# Mutating a nanobody against a Trichoderma SSCRP protein

The nanobody covers a patch of the Trichoderma SSCRP protein where the C-terminal tail lies beside a short helix, a loop and exposed strands. This surface offers both hydrophobic side chains and backbone groups available for hydrogen bonding.

Target sequence: MRFSEIFTFVACLATTAMAGADDKTPKASPSVYVCEHVGFGGLCRHLGAPLDSCQNVPADLNHKLSAVRPNLAAGVCRFYDDFNCQGNSFISTYPGVSDIVSIHPAFNDKIISFKCTGI

Starting nanobody: QVQLVESGGALVQPGGSLRLSCAASGFTFSITITRWYRQAPGKEREWVAGISSIVDYTKYEDSVKGRFTISRDDARNTVYLQMNSLKPEDTAVYYCAKLVVIGPTELKTYWGQGTQVTVSS

Computed backbone of the complex, before any changes:
């Protein structure tokens, strides 16, 4: 029986054990999903991508990213290896780059800022 | 080299419909976004609608939602703007723009010449 049961609460938690990584679906507001590890593993975060505005990666993720995913609303995004959208860059759109190590090896752990166009 | 040619602009009565076309030529396939903008006399050019070339994703400016539909025909290299329930405030020159990834690090915007839409009350 389950009416006063912490078990029911725990059973619901078991269905939520896969948090964070399943935020790959596009959002209405422009954003970029970024992760430490290839395949969107490790520490991940949704970063706001105000259109045509340079965004610096937060300091705790700066030099750590191996996967990036602009959402559909972000349009075309450019990822830079220096602050304030300076330096070398590469372009990506949804569904992003799940393996920067393989696809853009010069940018693995190098992404510092980005800018997106919107749709 | 990409060329964009808009067509379909006309004079219509309020409540009428028009279909604008943006035909691309010289286009090499790549990651692109096609947009419609409009500019009324004495106003800034404003974004109206956009469509992604990669996924079936569209977005609209609030004042046209439910009335305008952007679509594409890849066989004809053409993007359309179906405009229904037209209002006098929709009177403007309509421009298409195409944002094109032309290299690993290069994004270029191409513009058409514009087509005049006039909704006369």

Residues are numbered sequentially along each chain, without an antibody scheme. All structures and outcomes here come from computation, and none from experiment.

In the starting model, the nanobody's R35, W47, K59 and L99 gather around the target's tail, T117 to I119. Its CDR2 lies over target L72 and A73, while CDR3 reaches target V76, R78 and I91. Each trial mutates the incumbent, the best design so far, and is compared with it.

## Trial 1: R35H+L107Y

With R35H in CDR1 and L107Y in CDR3, predicted affinity decreases sharply. In the incumbent, R35 hydrogen-bonds to the backbone of target T117, G118 and I119, and L107 rests on target V76. The variant cannot be placed reliably, so its contacts are unknown and the blame cannot be divided. The starting design stays.

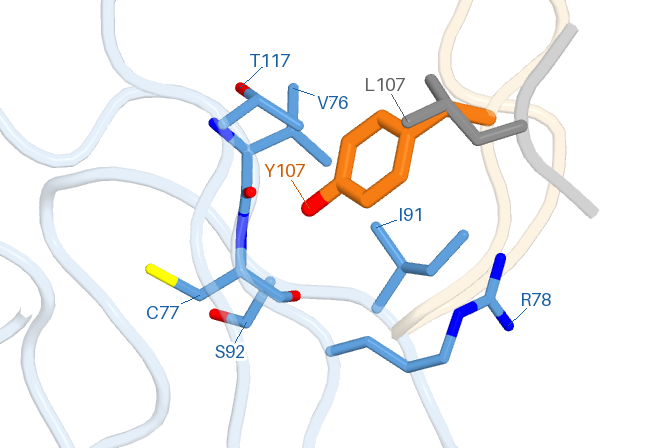
L107Y overlaid on the earlier pose, with the old side chain gray, the new one orange, and target residues including V76, R78 and I91 blue. Throughout, dashed lines are the polar contacts of just the one model drawn; the text follows the consensus of the predictions, so the two can differ.

## Trial 2: Y57D

Y57D, in CDR2, is predicted to weaken binding. The tyrosine spans target L72, A73 and I119, whereas aspartate reaches only I119. A short, charged side chain is probably poor cover for this nonpolar patch, and the mutation is dropped.

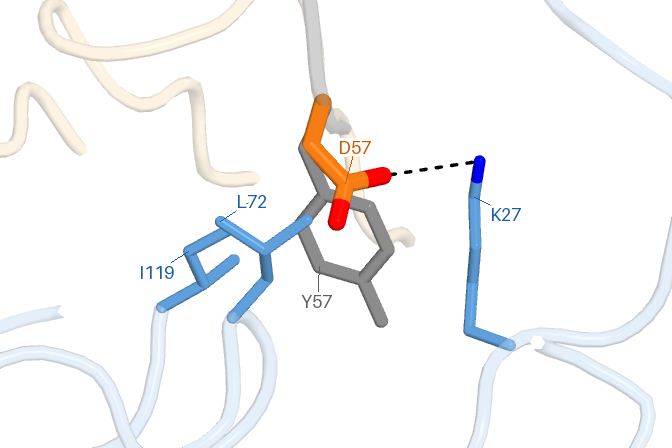
Y57D near target K27, L72 and I119, with the old binder overlaid on the new pose.

## Trial 3: V55F

The modelled interface improves with V55F, also in CDR2. Valine touches only target L72; phenylalanine keeps that contact and extends to target C12 and Y94. The larger ring plausibly buries hydrophobic surface that valine cannot reach. This variant becomes the incumbent.

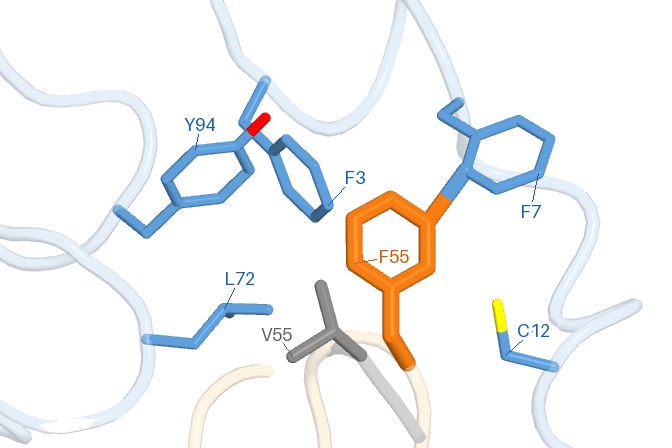
V55F near target C12, L72 and Y94, with the old binder overlaid on the new pose.

## Trial 4: Y57W+P104Q

The Y57W+P104Q variant is expected to be a weaker binder. Tryptophan keeps target L72 but trades K27, A73 and I119 for T25 and P26. The nanobody shifts, and its K59 also leaves I119. In CDR3, glutamine preserves proline's main-chain hydrogen bond to target I91 and adds contact with target H104. The bulky indole may be responsible, but the pair does not isolate it. Neither mutation is kept.

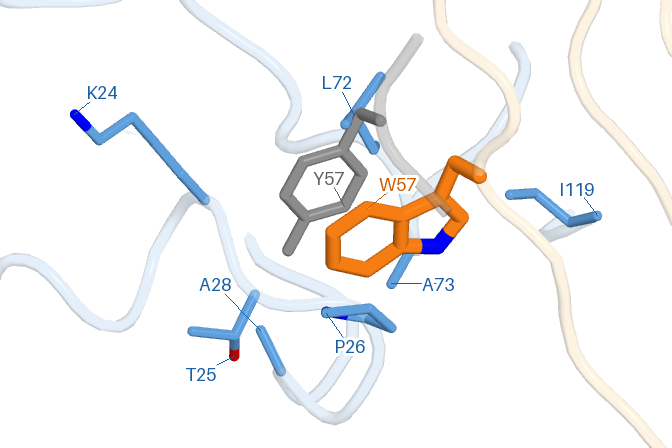
Y57W with target T25, P26, L72, A73 and I119.

## Trial 5: I33V

I33V, in CDR1, is predicted to be deleterious. Isoleucine lies against target G75 and I119, and valine, one carbon smaller, loses G75. The binder moves, bringing F55 and Y57 against target K24 and letting Y57 hydrogen-bond to the target's T25 backbone. These gains apparently do not repay the looser fit, so I33 stays.

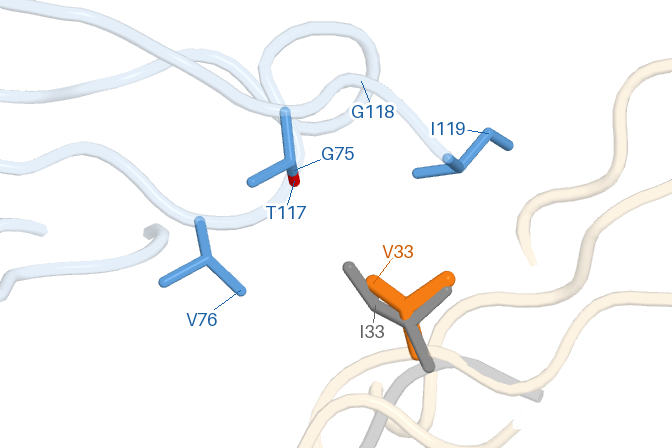
I33V beside target G75, V76 and I119.

## Trial 6: R35Y+K59A

The modelled interface deteriorates severely with R35Y+K59A. In the incumbent, R35 bonds to the backbone of target T117 and G118, and K59 of CDR2 leans on I119. The variant docks differently: tyrosine still touches I119 but bonds to the backbone of target L72, which both new side chains contact. Losing the hydrogen bonds to the tail is a likely cause, though K59A may contribute. The pair is discarded.

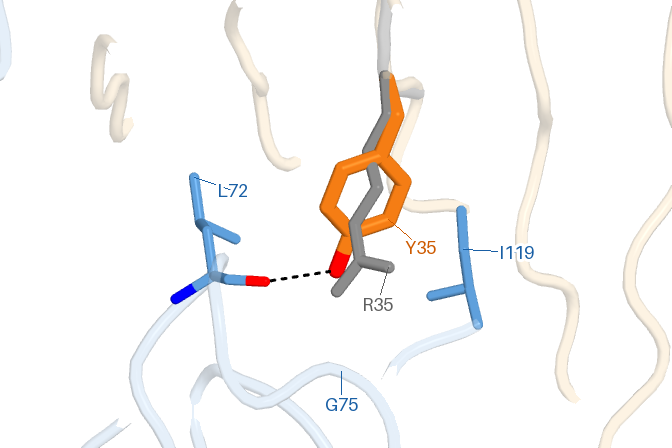
R35Y near target L72, G75 and I119, with the old binder overlaid on the new pose.

## Trial 7: R35G+Y57H

R35G+Y57H is predicted to weaken binding greatly. Glycine removes the side chain that holds the target's tail, and histidine replaces the ring covering target K27, L72, A73 and I119 with a smaller, more polar one. No dependable complex emerges to show what either does, and the incumbent stands.

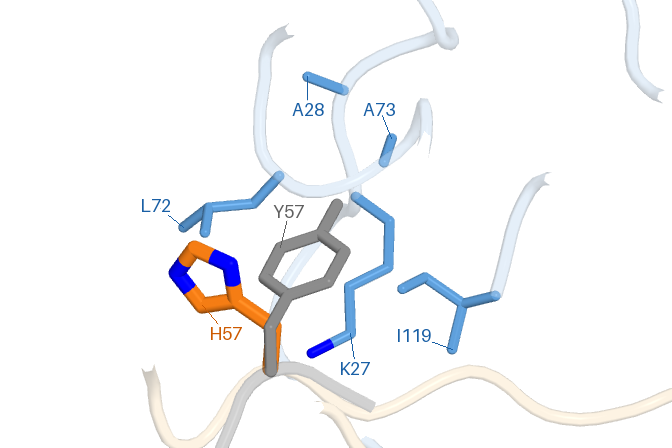
Y57H overlaid on the earlier pose, among target K27, L72, A73 and I119.

## Trial 8: Y57R

Predicted affinity decreases with Y57R. Arginine retains target L72 and I119, gives up K27 and A73, and hydrogen-bonds to the backbone of D23, T25 and P26. Nanobody S52 also meets I119. The added polar bonds may not cover the cost of desolvating and ordering a flexible, charged side chain. Tyrosine is retained.

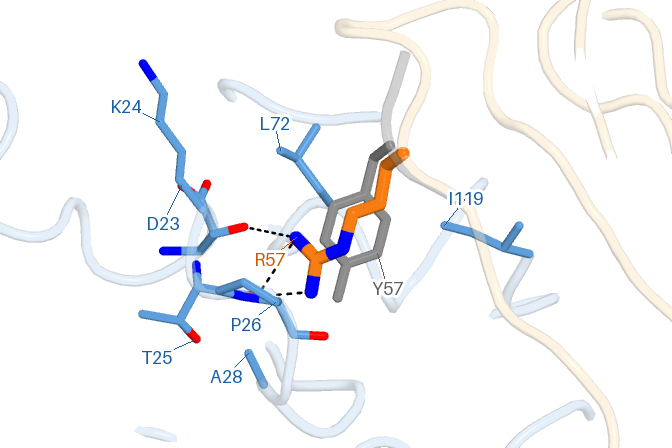
Y57R with target D23, T25, P26, L72 and I119.

## Trial 9: Y57F

Y57F is predicted to be roughly neutral. Phenylalanine loses target K27 but still covers L72, A73 and I119, and in the adjusted pose nanobody K59 bonds to the backbone of target A28. This suggests that the ring matters more than its hydroxyl. Without a clear gain, the incumbent remains.

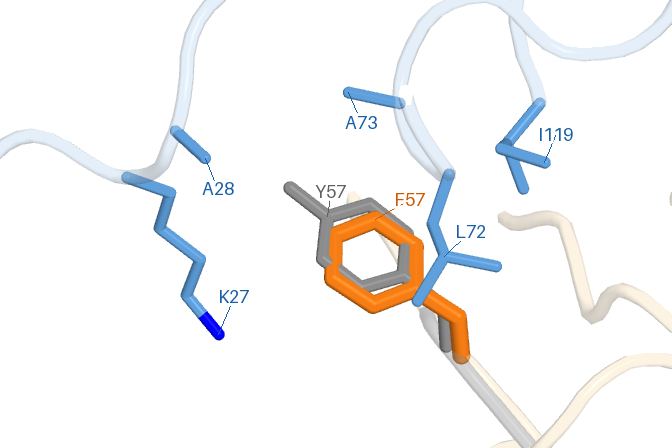
Y57F among target K27, A28, L72, A73 and I119.

## Trial 10: L99N

L99N, in CDR3, is expected to give a weaker binder. Leucine sits against target T117, which asparagine only grazes. The polar amide seems to surrender that packing without forming a hydrogen bond in return, and it is not carried forward.

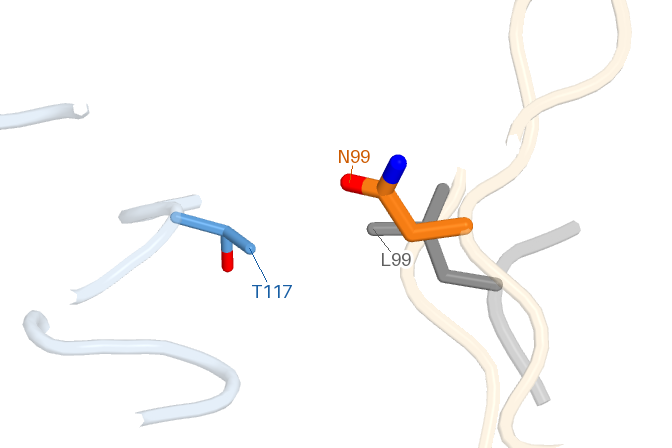
L99N beside target T117.

## Trial 11: R35H+K59L

R35H+K59L is predicted to be strongly deleterious. Both original residues contact target I119, and R35 also bonds to the tail's backbone. Histidine probably lacks the reach to replace it, but the variant's placement is too uncertain to confirm this. The incumbent is unchanged.

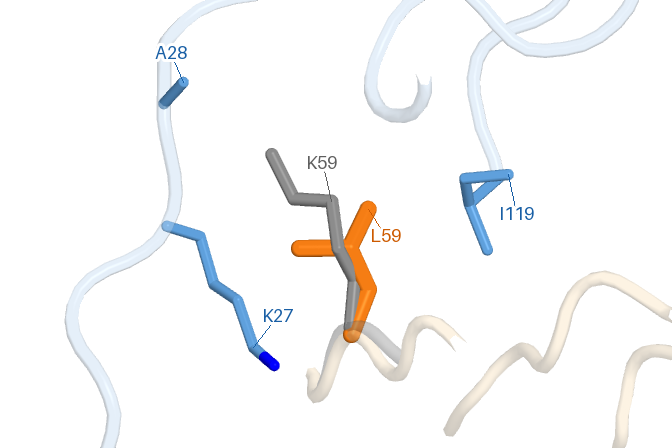
K59L overlaid on the earlier pose, near target K27, A28 and I119.

## Trial 12: Y57N

With Y57N, the modelled interface deteriorates. Asparagine touches target P26, L72 and I119 but loses K27 and A73. Like aspartate and arginine, it appears to be a poor substitute for a flat hydrophobic ring, so Y57 stays.

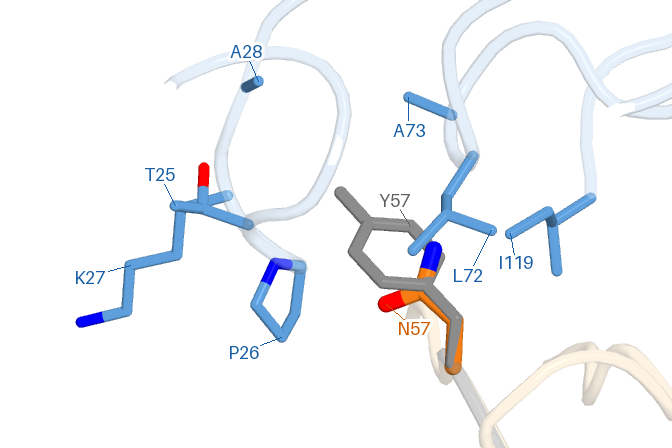
Y57N with target P26, K27, L72, A73 and I119.

## Trial 13: P104D

P104D is predicted to strengthen binding. The main-chain hydrogen bond to target I91 survives, aspartate adds contact with the target's H104, and nanobody Y57 picks up target T25. A carboxylate beside an imidazole may be electrostatically favorable, although the model shows only packing. Glutamine reaches the same histidine in trial 4, where Y57W could mask any benefit. P104D joins V55F in the incumbent.

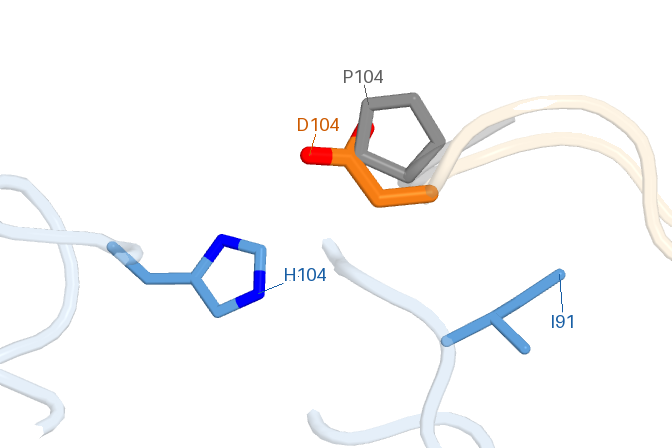
P104D beside target I91 and H104.

## Trial 14: I31Y+R35N

The CDR1 pair I31Y+R35N brings a large decrease in predicted affinity. Tyrosine settles against target V76 and T93, where isoleucine only brushes T93. Asparagine, however, loses arginine's bonds to the tail and scarcely reaches target I119. As the binder shifts, its framework residue W47 loses both its hydrogen bond and its packing with I119. Release of the tail probably outweighs the new contacts, and both mutations are dropped.

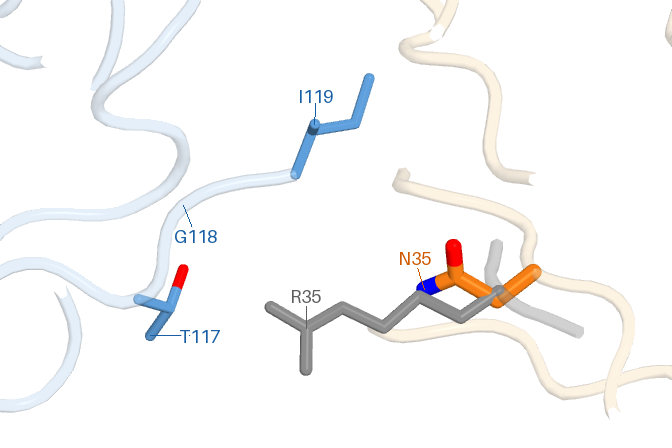
R35N with target T117, G118 and I119.

## Trial 15: G103S+T105Y

Predicted affinity increases with G103S+T105Y, both in CDR3. The pose shifts, but position 105 keeps its backbone hydrogen bond to target R78, and the new ring lies against target F90 and H104. Serine just skims target I91, where glycine has no consistent contact. The aromatic packing is a plausible explanation, but neither mutation is tested alone. Both enter the incumbent.

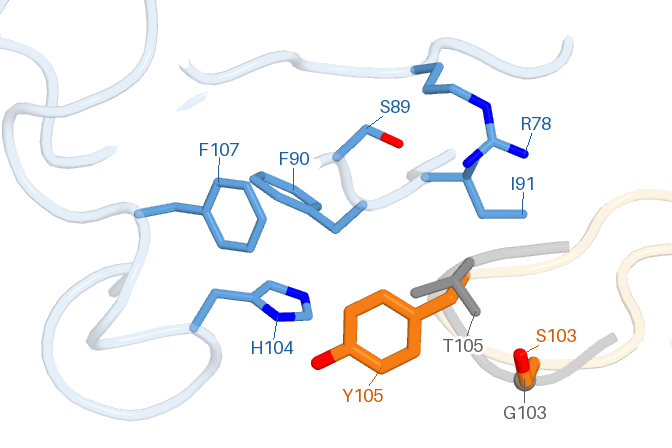
G103S+T105Y with target R78, F90, I91 and H104.

## Trial 16: R35T+Y57L

The R35T+Y57L variant is expected to be a much weaker binder. Threonine makes no lasting contact in place of arginine's bonds to the tail, and nanobody W47 again lets go of target I119. Leucine keeps target L72 and I119 but exchanges A73 for P26. In the displaced pose, nanobody T58 gains a main-chain bond with target K24 and L107 meets target I91, evidently too little to compensate. The incumbent holds.

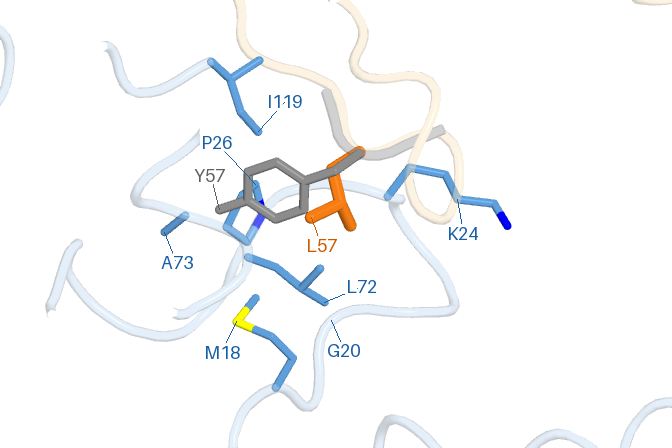
Y57L among target K24, P26, L72, A73 and I119.

## The design carrying V55F+G103S+P104D+T105Y

The best design is the variant from trial 15. Its interface is modelled with confidence, and it is predicted to bind far more strongly than the start.

Final sequence: QVQLVESGGALVQPGGSLRLSCAASGFTFSITITRWYRQAPGKEREWVAGISSIFDYTKYEDSVKGRFTISRDDARNTVYLQMNSLKPEDTAVYYCAKLVVISDYELKTYWGQGTQVTVSS

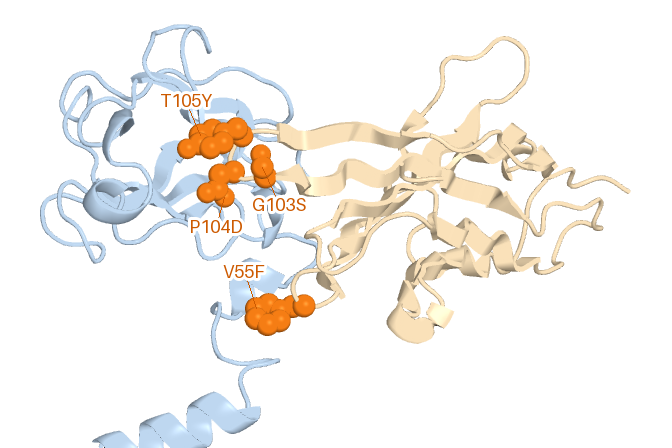
The whole final complex, with the target pale blue, the nanobody pale orange and the side chains that differ from the start as orange spheres.

## What this target wants from a binder

The predictions favor a firm hold on the target's C-terminal tail. Nanobody R35, long and rich in hydrogen-bond donors, binds the T117 and G118 backbone, while W47 and K59 close around I119. Every variant lacking R35 fares far worse, although each also carries a second mutation. Nearby, aliphatic side chains of sufficient size are preferred: I33 against target G75 and I119, and L99 against T117.

Around target L72, the models favor six-membered aromatic rings, with phenylalanine at nanobody position 55 and tyrosine or phenylalanine at 57. In CDR3 they favor keeping the backbone bonds to target I91 and R78 while adding side-chain contact: D104 against the target's H104, and Y105, introduced together with S103, against F90 and H104.

The predictions argue against replacing R35, trimming I33, making position 99 polar, or putting a charged or small polar residue at 57, where tryptophan is also suspect. New contacts with the target's D23 to P26 stretch do not appear to make up for a looser fit around A73, G75 and the tail.